Engineer: The target is a Streptomyces protein of peptidase inhibitor family I36, possibly just one domain: MRLRTALSVAAAAAFVIGPTTIAPAQAGQQPALIRGEVCFWPEPNMMGPGGGWCYSGTGYTDVPARIHDHAGSFESRSDDTVYAIDHPRWGGCTYRTIPGRAYDMDWRADDDFGNKIDGVSDSKGDCQPG

The starting minibinder has 76 residues: SIEKAKEYLKRRYGLEPEGAKPMSENGKPYYLLYITVKGEKAEIRIYIEKDDKGKNLFRISEEDEEELERLAALAQ

The predicted pose of the binder on its target:
């Protein structure tokens, strides 16, 4: 039996409780298949309370509170570059480049920027007068 | 690191590589991961790239991502 990971398990949850530890809930679990999105998690290894949050738009978007200054891992399933942004509206705006399809399973250990993230954008020009 | 590369495949695809080694080809470093699923063998490359701040990031080619999705489906 094959199940789509994104939404598949609610009705069939009893059937997937065998030796496989597949959880039906989105929060705090392995991410669904993410196409064209760049996703962030509060903890390393795509884990953490509230689960992941994904950027798929254009322009600047604030990260939700669970990711704000607390991004432990990320994965890009997009071909496009996006920018993680710190202080977008204030002096001292900084950014990090996330190339298409890049990932880091322990971002805050590799780059302190995971402790500073305020938002994500498709343009580093959105490192605004902030 | 090879351990983070294996963890990514485990978390993203539910696959457990049986081996890995560092490689370099045309100046491009990568990890070569060996995977066997129900008798089918595959090799997957995870490239190690520097961003413009000199920090390491990791990438898998689109072709290898498709292969990983196929193997993950086979394993289910």
């Amino acid at each position: 039996m094959r199940l789509r990971t994104a939404l598949s398990v609610a009705a069939a949850a009893a059937f997937v409780i065998g030796p496989t530890t597949i959880a039906p809930a989105q929060a705090g679990q392995q991410p669904a298949l993410i196409r064209g999105e760049v996703c962030f998690w509060p903890e390393p290894n795509m884990m953490g309370p509230g689960g992941g949050w994904c950027y798929s738009g254009t322009g600047y978007t604030d990260v939700p509170a669970r990711i704000h200054d607390h991004a432990g891992s990320f994965e890009s399933r997009s071909d496009d570059t996006v920018y993680a942004i710190d202080h977008p509206r204030w002096g001292g705006c900084t950014y990090r480049t996330i190339p298409g399809r890049a990932y880091d399973m322990d971002w805050r250990a590799d780059d302190d920027f995971g402790n500073k993230i305020d938002g994500v954008s498709d343009s580093k020009g959105d490192c605004q007068p902030g | 690191s090879i351990e983070k590369a294996k963890e990514y495949l485990k978390r993203r695809y539910g696959l457990e590589p049986e081996g890995a080694k560092p490689m370099s080809e045309n100046g491009k470093p990568y990890y070569l991961l060996y995977i066997t699923v129900k008798g089918e063998k595959a090799e997957i490359r995870i490239y190690i790239e520097k961003d413009d701040k000199g920090k390491n990031l990791f990438r898998i080619s689109e072709e290898d991502e498709e292969e990983l999705e196929r193997l993950a489906a086979l394993a289910q």

Where do they meet?

Analyst: The binder's first helix lies against target E75, Y103 and M105, its fourth strand runs along target P99 to Y103, and its second helix faces target R77 and R101. All structures and binding effects here are computed, not measured.

Engineer: The first round pairs K55L in strand 4 with I60W in the following loop. K55 rests on target D111, and I60 grazes target R101. Do these swaps make the binder less effective?

Analyst: No, it is predicted to be about equally effective, so the parent sequence, our best so far, stays. L55 still meets target D111, while W60 bonds backbone to backbone with target R101 and touches target A102 and Y103. Polar contacts lost elsewhere may offset this.

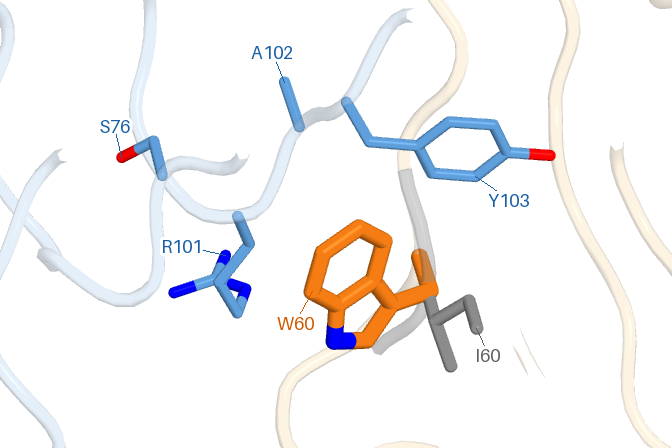
I60W near target S76, R101, A102 and Y103, with the old side chain gray, the new one orange and target residues blue. In every panel, a dashed line is a polar contact in that particular model; the description keeps to bonds found in a majority of the models.

Engineer: Y13 in helix 1 hydrogen-bonds to target R77. After Y13Q, is binding more or less avid?

Analyst: Less avid, by prediction, so Y13 stays. The variant has no reliable pose, leaving the cause unclear.

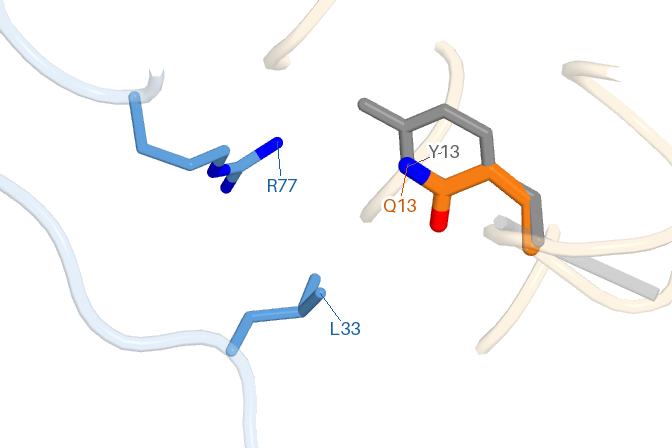
Y13Q near target L33 and R77.

Engineer: Its neighbor R12 forms a salt bridge with target E75 but sits near the positive target R77. In which direction does R12Y push binding?

Analyst: Sharply downward in the prediction, and the swap is dropped. No dependable pose emerges, though a rigid ring may be hard to fit here.

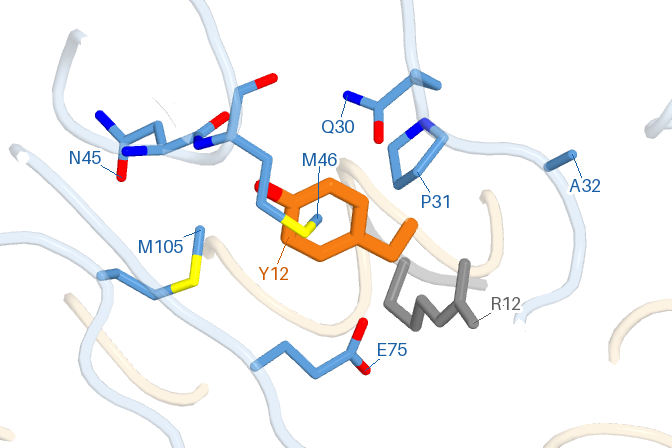
R12Y laid onto the earlier pose, near target P31, N45, M46, E75 and M105.

Engineer: Back at K55, against target D111, does K55Y render the binder less effective?

Analyst: Yes, it is predicted to be far less effective, so K55 stays. The new pose is uncertain. Since leucine is tolerated alongside I60W, the ring's bulk seems a likelier cause than the lost charge.

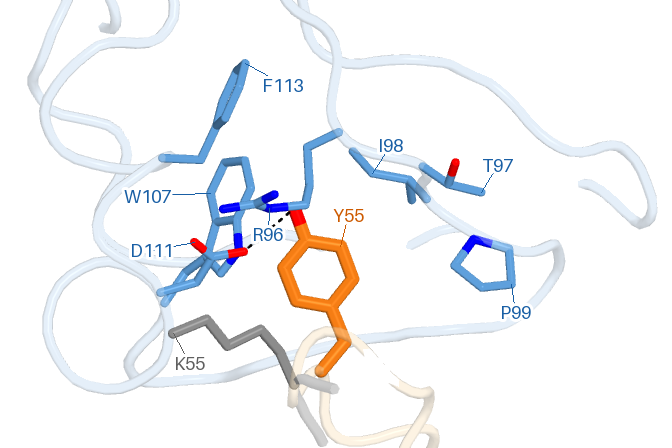
K55Y near target R96, P99, W107, D111 and F113.

Engineer: E65 in helix 2 forms salt bridges with target R77 and R101. After E65L, does the binder hold on more or less avidly?

Analyst: More avidly, the predictions suggest, and this becomes the parent sequence. L65 lies against target R101, which also gains a hydrogen bond from the backbone of binder I60. Leucine may suit the arginine's hydrocarbon stem.

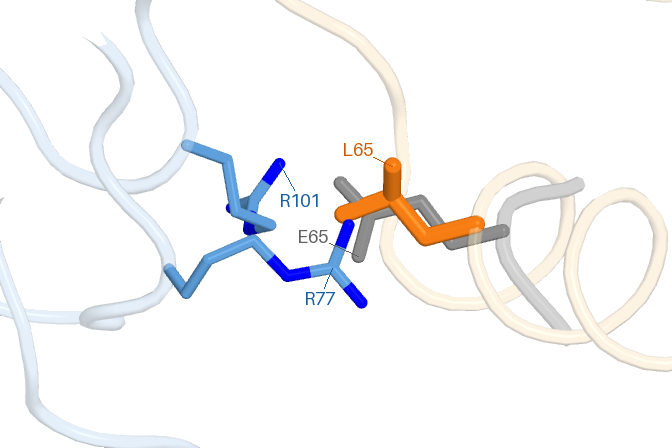
E65L near target R77 and R101.

Engineer: Next come R12A and R59Q. R12 bridges to target E75 and touches target L33 and M46, near target R77. R59 in strand 4 bonds to the target's G100 backbone and touches its P99, R101 and A102. Which way does binding move?

Analyst: Upward, as computed, so both swaps are kept. A12 touches target M46 and makes a backbone hydrogen bond to target R77, while Q59 retains the bond to target G100. Less repulsion from the target's arginines may explain it, but neither swap can be credited alone.

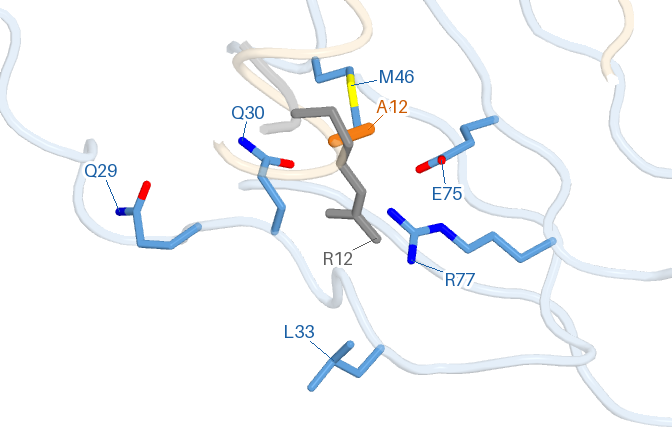
R12A near target L33, M46, E75 and R77.

Engineer: Q59 has that bond to target G100, and L65 now leans on target R35 and R101. Do Q59H and L65I together make the binder less effective?

Analyst: Yes, predicted binding is much weaker, and both are discarded. Each new residue touches target R101, but the bond to target G100 and the contact with target R35 disappear. Either loss could matter.

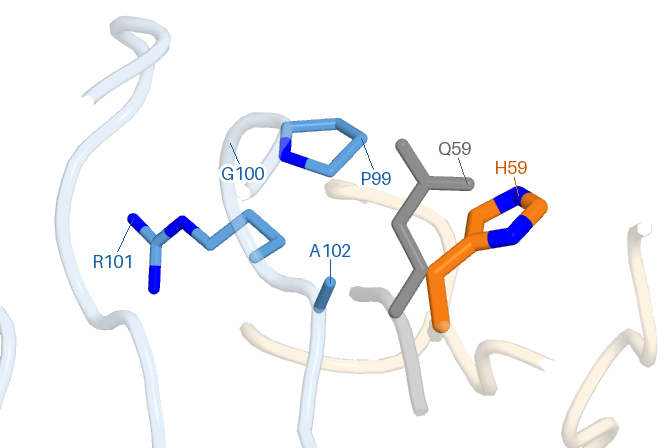
Q59H near target P99, G100, R101 and A102.

Engineer: Y8 in helix 1 hydrogen-bonds to target E75 and lies against target Y103 and M105. After Y8V, is binding more or less avid?

Analyst: Apparently neither; computed binding looks unchanged, and the parent sequence stands. V8 still reaches target Y103 and M105, suggesting that the hydroxyl's bond is dispensable.

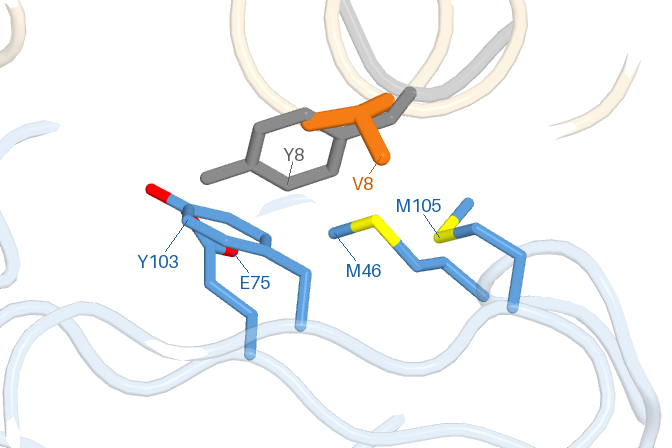
Y8V near target M46, E75, Y103 and M105.

Engineer: I60 holds target R101 through backbone hydrogen bonds. In which direction does I60L push binding?

Analyst: Upward, by prediction, so L60 joins the parent sequence. It makes the same bonds, so its contacts don't explain the gain. Moving the side chain's branch away from the backbone might ease the loop's fit.

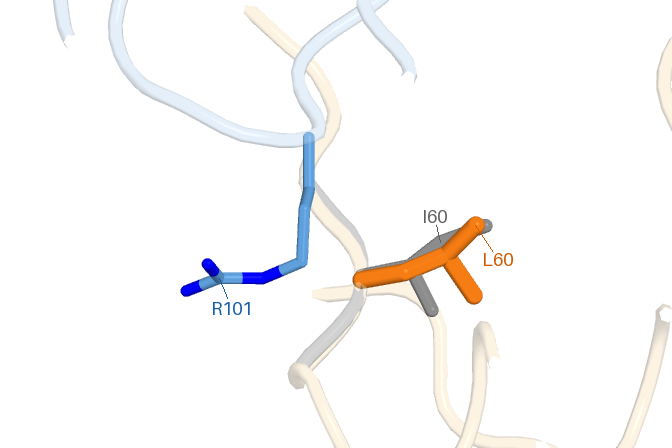
I60L beside target R101.

Engineer: This round combines Y13Q with L60I. Y13 now rests against target R77, and L60 bonds to target R101. Is the binder rendered less effective?

Analyst: Yes, less effective in the prediction, so neither is kept. Q13 only brushes target E75 and R77, while I60 keeps the backbone bonds and touches target Y103. Both residues fare worse in the earlier single comparisons, so both may contribute.

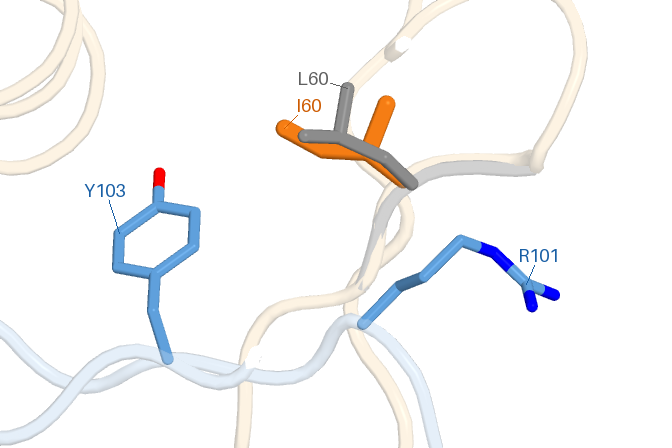
L60I near target R101 and Y103.

Engineer: Now Y8V comes with D51N. Y8 contacts target E75, Y103 and M105, and D51 in strand 3 sits near the similarly negative target D111. Is binding more or less avid afterward?

Analyst: More avid, as modelled, and both swaps carry forward. V8 keeps touching target Y103 and M105, and N51 hydrogen-bonds to target D111. Since Y8V alone makes little difference earlier, trading repulsion for a hydrogen bond is the likelier cause.

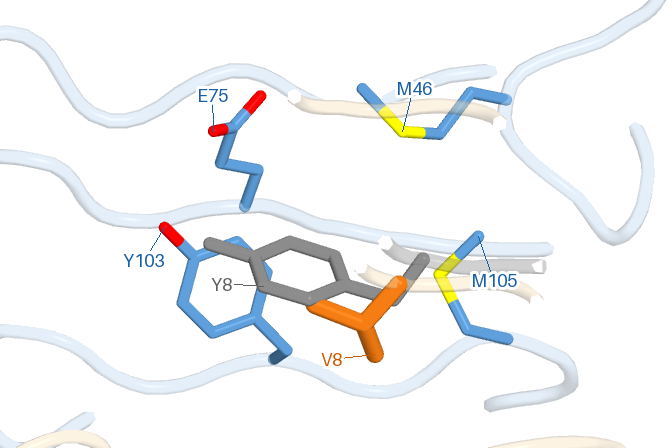
Y8V near target M46, E75, Y103 and M105.

Engineer: In strand 4, L57 sits on target P99, while F58 lies against target Y103 and pairs with its backbone. Where do L57A and F58I push binding?

Analyst: Steeply downward, the predictions say, so the parent sequence stays. The variant cannot be placed with confidence. Smaller side chains may leave the strand poorly anchored, though the two effects can't be separated.

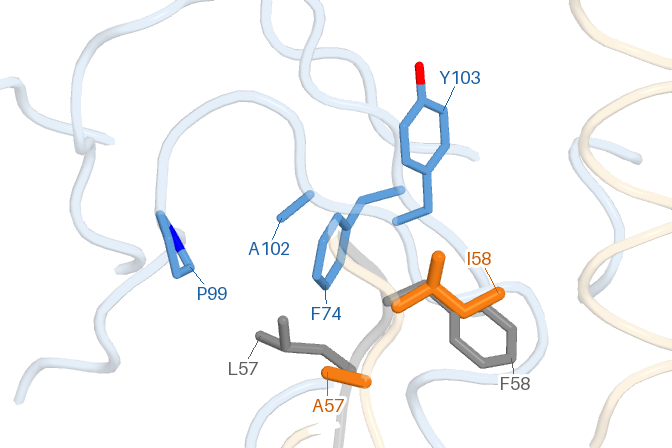
L57A and F58I laid onto the earlier pose, near target F74, P99, A102 and Y103.

Engineer: N51 hydrogen-bonds to target D111. Does reverting it alone, N51D, make the binder less effective?

Analyst: Yes, it is expected to bind less well, so N51 stays. D51 gains a salt bridge with target R96 but again puts negative charge beside target D111, which apparently costs more. This isolates the benefit of asparagine.

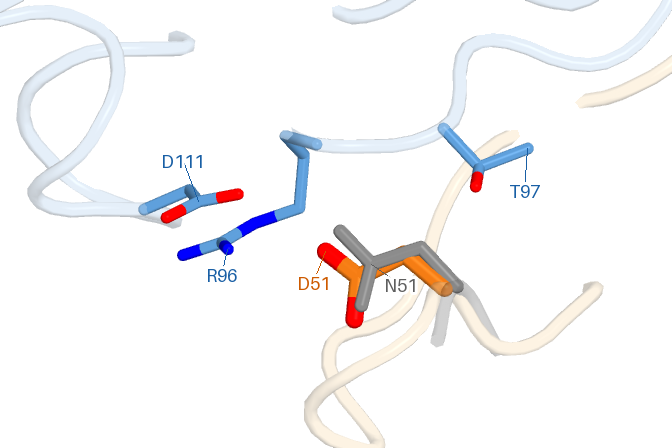
N51D near target R96, T97 and D111.

Engineer: L60 bonds to target R101 and now touches target Y103. After L60M, is binding more or less avid?

Analyst: Neither; predicted binding is about level, and L60 remains. M60 loses the contact with target Y103 but keeps the backbone bonds. Like leucine, it has no branch next to the backbone, which may be why it serves.

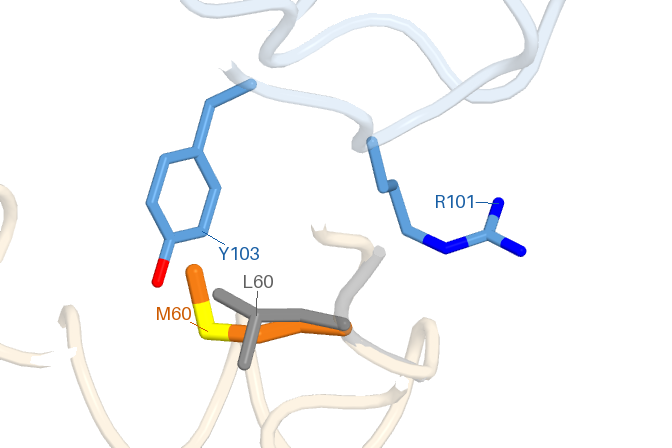
L60M near target R101 and Y103.

Engineer: E7 in helix 1 touches target N45 and M105, and loop residue D52 hydrogen-bonds to the side chain and backbone of target T97. Which way do E7L and D52E push binding?

Analyst: Nowhere much, as computed, so neither is adopted. L7 only skims its old partners, while E52 keeps the bonds and also reaches target R96. The swaps could be neutral or could cancel.

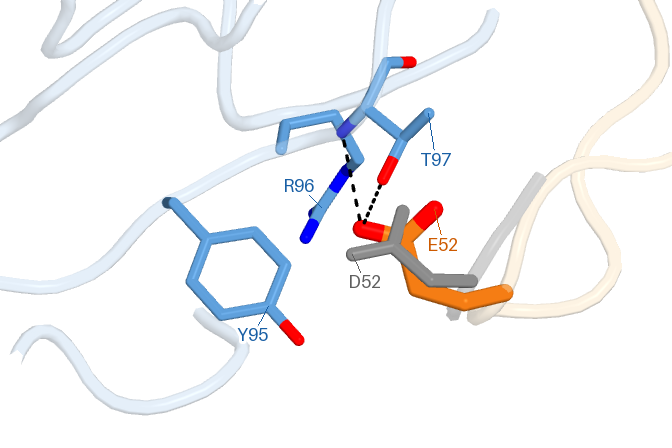
D52E near target Y95, R96 and T97.

Engineer: With D52 bonded to target T97 as before, does D52E alone render the binder less effective?

Analyst: No, about equally effective by prediction, and D52 stays. E52 again holds target T97 and touches target R96. Either acid seems to fit, which suggests E7L also matters little.

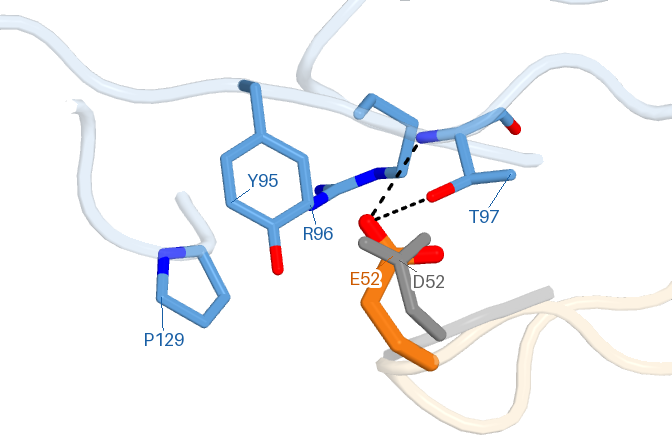
D52E with the old binder laid onto the new pose, near target Y95, R96, T97 and P129.

Engineer: Which design comes out best overall?

Analyst: The one carrying Y8V, R12A, D51N, R59Q, I60L and E65L. It is predicted to bind far better than the start, with a confidently modelled interface: SIEKAKEVLKRAYGLEPEGAKPMSENGKPYYLLYITVKGEKAEIRIYIEKNDKGKNLFQLSEEDLEELERLAALAQ

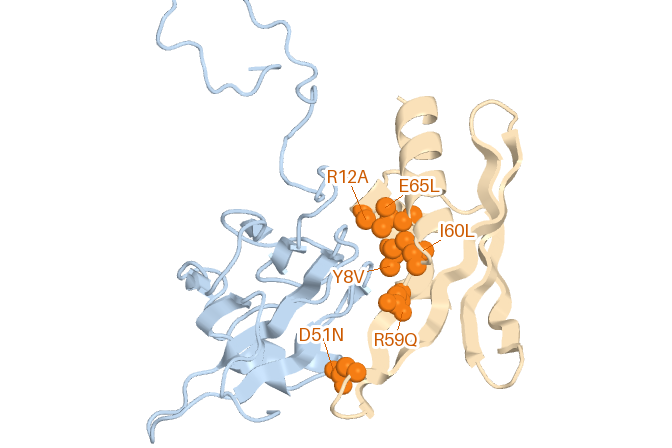
The whole final complex, with the target pale blue, the binder pale orange and side chains that differ from the start as orange spheres.

Engineer: What does this target want from a binder?

Analyst: The predictions favor backbone pairing of binder F58 and L60 with target Y103 and R101, supported by L57 on target P99 and Q59 bonded to target G100. Leucine or methionine suits binder position 60 better than isoleucine.

Near the target's arginines, they favor leucine at binder position 65, tyrosine at 13, and the neutral pair A12 and Q59 over arginines. Valine suffices at binder position 8 to cover target Y103 and M105. Beside target D111, binder position 51 does better with asparagine than aspartate, while either acid at 52 can hold target T97.

In the binder, they disfavor tyrosine at 12 or 55, glutamine at 13, Q59H combined with L65I, and shrinking L57 and F58 together.